# Exploring a nanobody's interface with an XRE family regulator

The target is an XRE family transcriptional regulator from Eubacteriales: MPIRYKVNIIAALKEAGYSTYKLRKEKLLGEATLQKFRNEELVSWDNIATVCQLLCCQPGDLMEYIPEQPHPQEGV

The starting binder is a nanobody (VHH): QVQLQESGGGSVQAGGSLTLSCAASGYTFSRYIMGWFRQAPGKENEGVAAIGKAPSLTTYADSVKGRFTISRDNAKDTVYLRMNSLKPEDTAIYYCASWRIILFGEEGGRYWGQGTQVTVSS

Here is the predicted structure of the unmutated complex.
Amino acid sequence: MPIRYKVNIIAALKEAGYSTYKLRKEKLLGEATLQKFRNEELVSWDNIATVCQLLCCQPGDLMEYIPEQPHPQEGV
Amino acid sequence: QVQLQESGGGSVQAGGSLTLSCAASGYTFSRYIMGWFRQAPGKENEGVAAIGKAPSLTTYADSVKGRFTISRDNAKDTVYLRMNSLKPEDTAIYYCASWRIILFGEEGGRYWGQGTQVTVSS
């Protein structure tokens, strides 16, 4: 995937005062979404917006574009 | 060395207003998220408000939305919490905090102030 997280989303939320228990209890992020963050999988843009609101940040603080490496040229 | 110093606490009647200030030093204030947390007697520490590096990015606890306003002045390295329509349940020690979102492979932490008491009488 050319778009990658550059921060541990769960850890960042915890540092901001949002434990996974609090996130589920207050219905801010669902368990399936939390599991995707643990696995560094992509989530919906609505979920990214929720994280940005909670962390007072922009999506670029959470992720970056990493171009894929071109295939090595095989024999010219 | 990082220092956060709160001020502006005190006693006020219900319905009154107070503005807290937190002066920061010893680091690049403009690169940090700032926030206010509070702890009432016998209760756990709770987040009240936070403000991002961009001052338009704010969040509030549901219990204070519409009553409290967080702001920051990067020229003065200071964050503010304007508290209106205060209620007895707002009584707590209020702490200023500073942190940034930590990239993979970095170490970091949260810096805390000493706290300032806010007491709201019914």

Residues are numbered sequentially along each chain, without an antibody numbering scheme. All structures here are computed, so read every change in binding as a prediction, not a measurement.

The nanobody's CDR3 lies against the target's Y5 to N8 stretch and helical E15 and A16, and also reaches L55 and C57. CDR2 meets the target's C56–C57 loop and nearby D61. Each mutant is built on the current lead and compared with it, beginning with the starting design.

## K53I + L103I + F104L

What do three aliphatic replacements across CDR2 and CDR3 do? The modelled interaction gets much weaker. In the lead, K53 forms a salt bridge with target D61, L103 rests on target K6, and F104 covers target Y5 to N8. Isoleucine cannot keep the salt bridge and leucine lacks the broad ring, but with no reliable pose for the mutant, the blame cannot be divided.

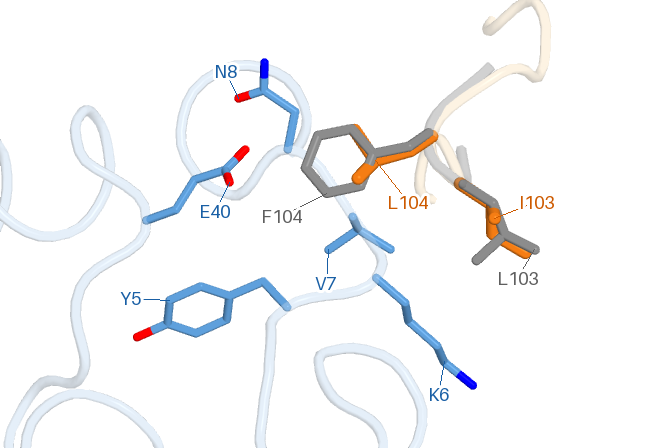
F104L and L103I near target Y5 to N8 and E40, with old side chains gray, new ones orange and target residues blue. In every panel, a dashed line is a polar contact in that particular model; the discussion ignores those that don't recur across predictions.

## I51Y + I101P + R110S

How does this trio fare? It is a far poorer predicted binder, with no dependable pose. Binder I51 only grazes target C56, whereas I101 nestles against target V7, L55 and C57, and R110 hydrogen-bonds to the backbone of target E15. Added bulk at 51, a constrained backbone at 101 or lost reach at 110 could each contribute.

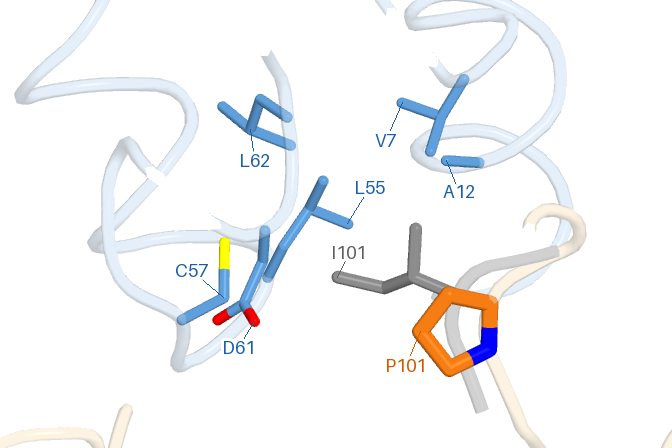
I101P, overlaid on the lead's pose, near target V7, L55 and C57.

## L57F

What about a ring at CDR2 position 57? Predicted binding weakens sharply. The binder's leucine sits against target C56 and C57, and with phenylalanine the complex becomes uncertain. Both are hydrophobic, so size or shape is the likelier problem.

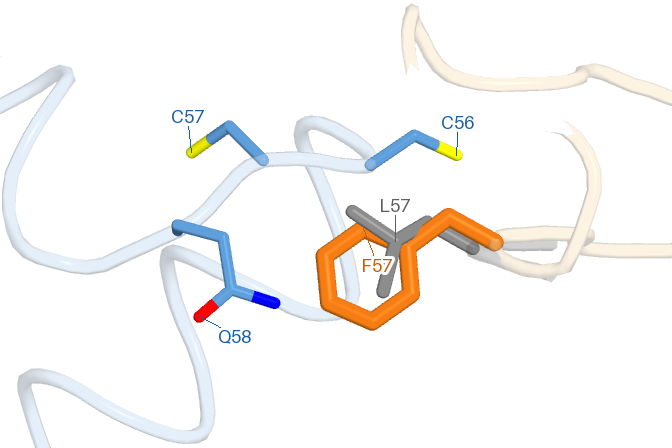
L57F beside target C56, C57 and Q58.

## L103F

And the same replacement in CDR3? The modelled interaction gets weaker. Binder L103 leans on target K6, whose long hydrocarbon stem can partner a nonpolar side chain. A rigid ring may fit it less well, though the mutant's pose is too uncertain to tell.

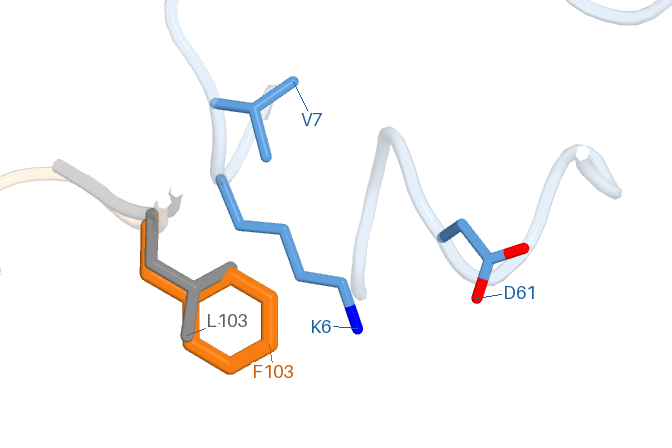
L103F with target K6, V7 and D61.

## F104Y

Does an added hydroxyl matter? Predicted binding stays about the same. Like phenylalanine, the binder's tyrosine lies against target K6, V7 and N8 and makes a backbone-to-backbone hydrogen bond with K6. It gains hydrogen bonds to target E40 and the V7 backbone but loses contact with Y5. These changes may cancel, and the lead keeps F104.

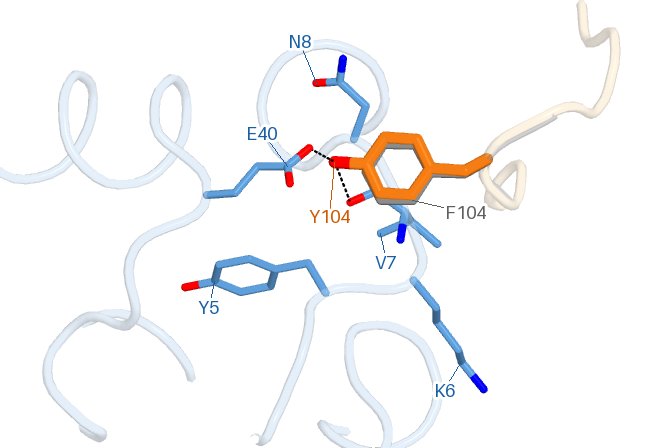
F104Y alongside target Y5 to N8 and E40.

## I33K

What happens with a lysine in CDR1? This mutant is a much poorer predicted binder and has no well-defined pose. Binder I33 only brushes target L55, so little direct contact is at stake. The cost may come from putting a charge beside a nonpolar surface.

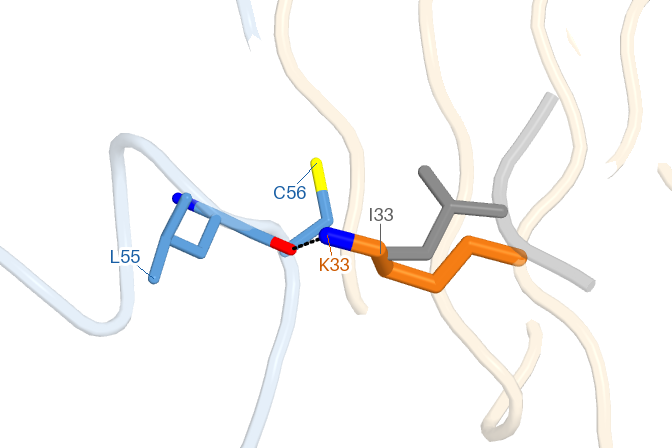
I33K near target L55 and C56.

## G52V + L57W + F104E

What comes of two larger CDR2 residues and an acid in CDR3? The modelled interaction becomes far weaker, leaving no trustworthy pose. Binder G52 and L57 both lie by target C56, where extra bulk may crowd the loop, and glutamate removes the ring covering target Y5 to N8. The result echoes L57F, but no single cause is isolated.

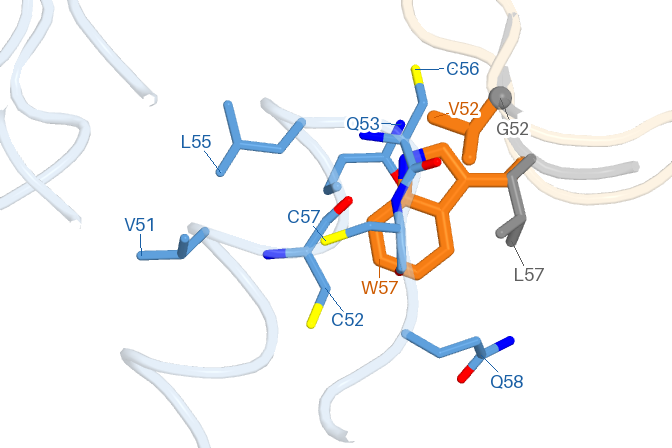
L57W and G52V, overlaid on the lead's pose, near target L55, C56, C57 and Q58.

## G52S

How does serine compare with glycine in CDR2? It makes a much poorer predicted binder. Binder G52 has only a glancing contact with target C56, yet the mutant cannot be placed reliably. Perhaps there is no room for a side chain, or the loop needs glycine's backbone freedom.

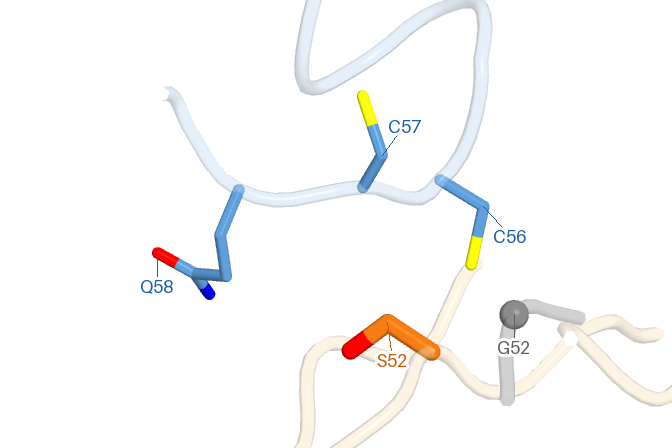
G52S next to target C56, C57 and Q58.

## F104S

What if position 104 is small and polar? The modelled interaction weakens, and the pose is unresolved. Serine could in principle keep the backbone hydrogen bond to target K6, but it cannot span Y5 to N8 as phenylalanine does. That suggests the ring's packing matters.

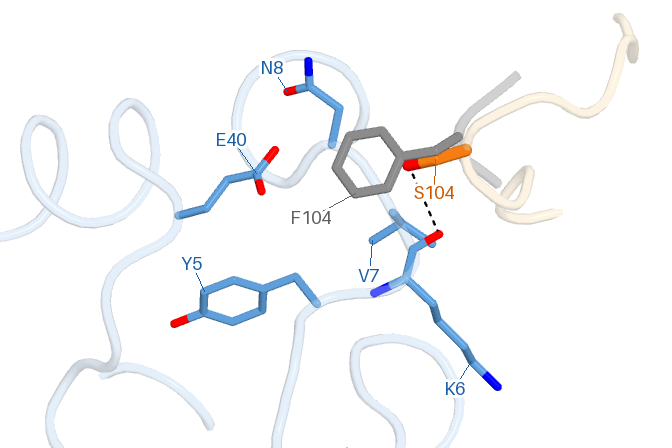
F104S with target Y5 to N8 and E40.

## I101F

Is phenylalanine a match for isoleucine in CDR3? The mutant is a poorer predicted binder, without a convincing pose. Binder I101 fits among target V7, L55 and C57, a nonpolar cluster that may suit a compact, branched side chain better than a flat ring.

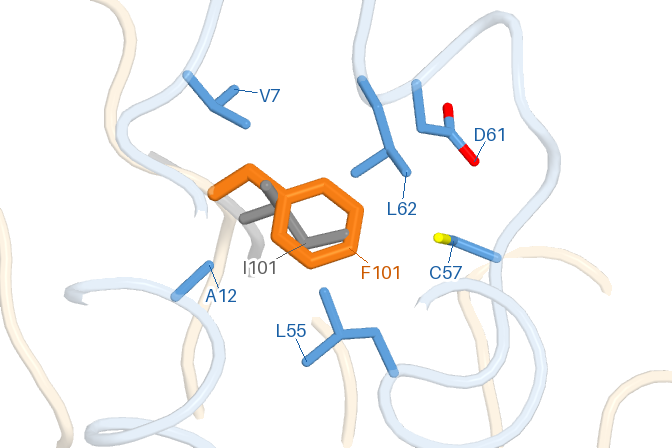
I101F among target V7, A12, L55, C57 and L62.

## I51L + I101Y + F104N

Where do these three replacements lead? To a weaker modelled interaction and an uncertain pose. Leucine reshapes a binder residue at the edge of target C56, tyrosine replaces the isoleucine against target V7, L55 and C57, and asparagine removes the ring at 104. The latter two resemble I101F and F104S, though their separate effects are unknown.

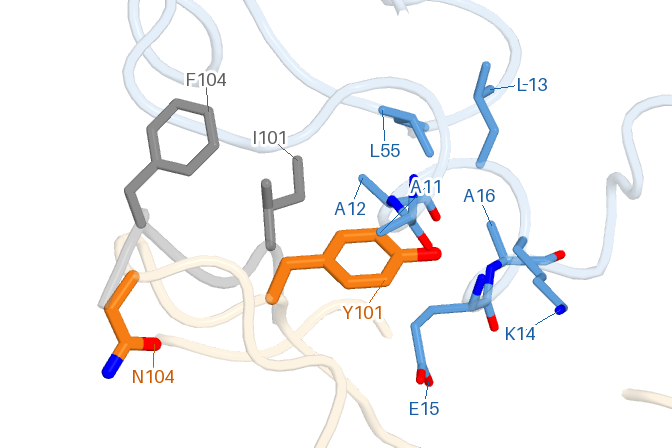
I101Y and F104N, overlaid on the lead's pose, with target A11 to A16 and L55.

## A54D

What does an acid do at CDR2 position 54? The modelled interaction gets stronger, and this mutant becomes the current lead. Neither alanine nor aspartate touches the target consistently, so contacts do not explain the gain. An effect on the binder's loop shape is one possibility.

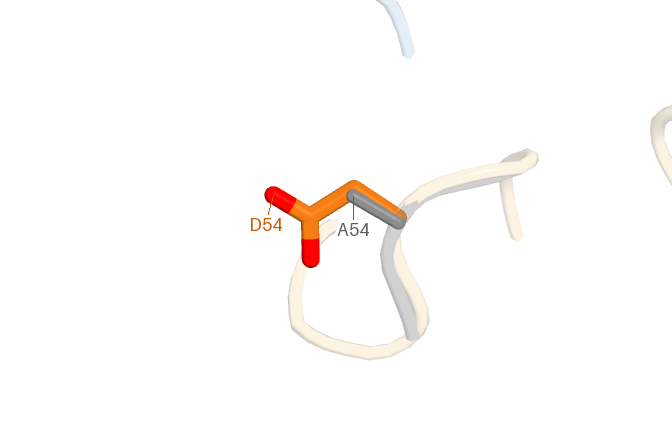
A54D, with no target residue close enough to be drawn.

## W99F

Can one aromatic residue stand in for another in CDR3? The mutant is a far poorer predicted binder than the A54D lead. Both side chains rest on target A16, so the contacts leave the drop unexplained. Tryptophan's larger ring may fill the space better or brace the loop.

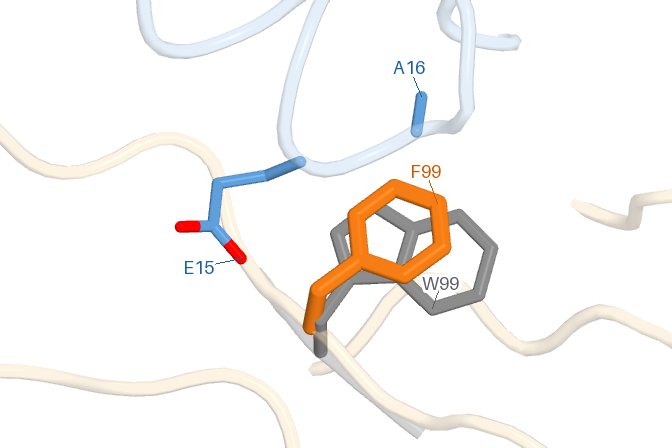
W99F beside target E15 and A16.

## I51V + F104Y + R110K

What do three conservative replacements add up to? A far better predicted binder, which takes over as the current lead and retains A54D.

Binder V51 grazes target C56, as isoleucine did. Y104 again trades contact with target Y5 for hydrogen bonds to E40 and the V7 backbone. K110 keeps arginine's hydrogen bond to the target E15 backbone but no longer lies against that residue. Meanwhile, the binder's framework residue F37 gains contact with target A16, hinting at a small shift in fit. F104Y alone made little difference in the starting design, so the credit belongs to the combination.

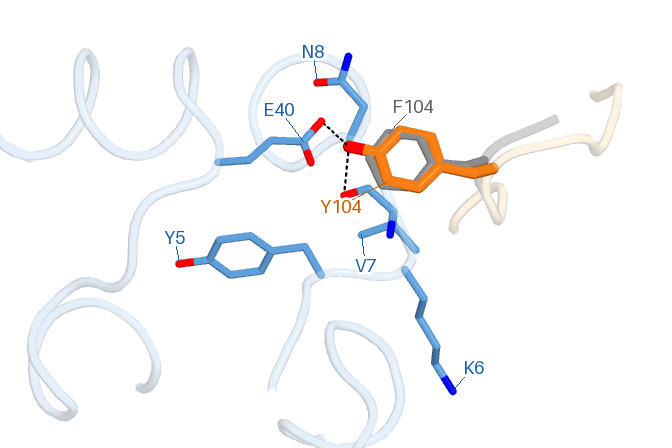
F104Y against target Y5 to N8 and E40.

## Y104D

How does aspartate do in place of the tyrosine? Predicted binding gets weaker. Binder D104 keeps the backbone hydrogen bond with target K6 and still touches V7, but loses the packing on K6 and N8 and the hydrogen bonds to V7 and E40. It also puts a negative charge near target E40. Lost coverage and repulsion probably both count.

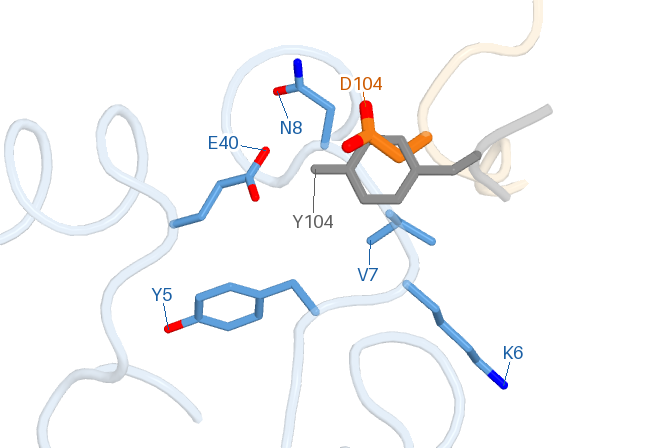
Y104D near target Y5 to N8 and E40.

## G52R

What about arginine at CDR2 position 52? The modelled interaction is much weaker, and no reliable pose emerges. Arginine might seem a partner for nearby target D61, but it replaces a glycine lying beside target C56. Since little serine also fares badly, the likely requirement is glycine's size or flexibility.

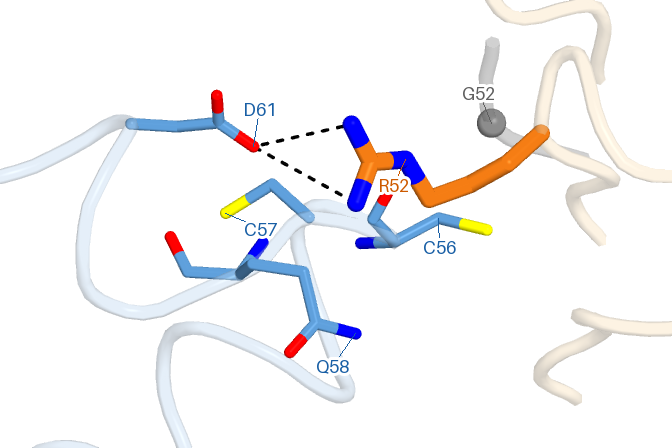
G52R with target C56, C57, Q58 and D61.

## T59Y + I102T + Y104R

How does this mix of CDR2 and CDR3 replacements perform? It is a poorer predicted binder, so the lead stands. Binder Y59 lies on target Q53 and L54, whereas threonine lay on C56. T102 keeps isoleucine's faint contact with target V7 and N8 but not K6.

Binder R104 holds on to target K6, forms a salt bridge with E40 and hydrogen-bonds to the Y5 backbone, while giving up tyrosine's contacts with V7 and N8. The new salt bridge is not enough to carry this combination, though any of the three replacements could be responsible.

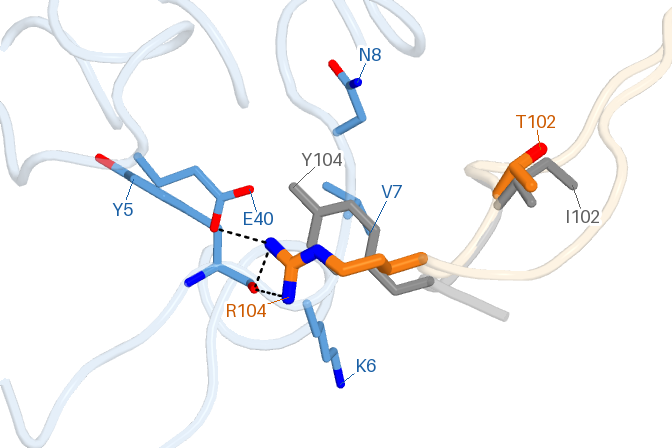
Y104R and I102T near target Y5 to N8 and E40.

## The resulting design

The best design carries I51V + A54D + F104Y + R110K. It is a far better predicted binder than the start, and its interface is modelled with confidence: QVQLQESGGGSVQAGGSLTLSCAASGYTFSRYIMGWFRQAPGKENEGVAAVGKDPSLTTYADSVKGRFTISRDNAKDTVYLRMNSLKPEDTAIYYCASWRIILYGEEGGKYWGQGTQVTVSS

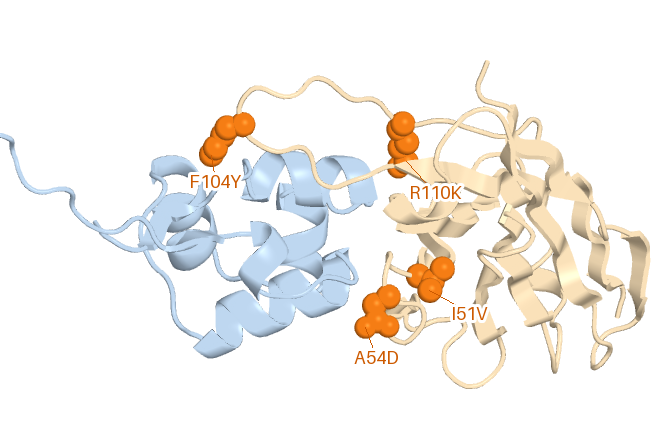
The whole final complex, with the target pale blue, the binder pale orange and side chains that differ from the start as orange spheres.

## What this target wants

In CDR3, the predictions favor an aromatic residue at 104, phenylalanine or tyrosine, lying along target K6 to N8 and pairing with the K6 backbone. They favor branched aliphatic residues nearby: I101 against target V7, L55 and C57, and L103 against target K6. On the target's helix, binder W99 and F37 cover A16, while a long basic residue at 110 reaches the E15 backbone.

In CDR2, the favored arrangement has glycine at 52 and leucine at 57, which lies along target C56 to Q58. Binder T59 rests on target C56, and binder T58 makes a backbone hydrogen bond to target Q53. Binder K53 pairs with target D61, although that salt bridge is never tested alone. Aspartate at 54 improves predicted binding without a steady contact, and V51, Y104 and K110 are supported as a set.

The predictions argue against phenylalanine at binder positions 57, 99, 101 or 103, a side chain at 52, lysine at 33, and small polar or acidic residues at 104. Overall, they favor close shape matching over added bulk, and caution against assuming that a residue with little target contact is free to change.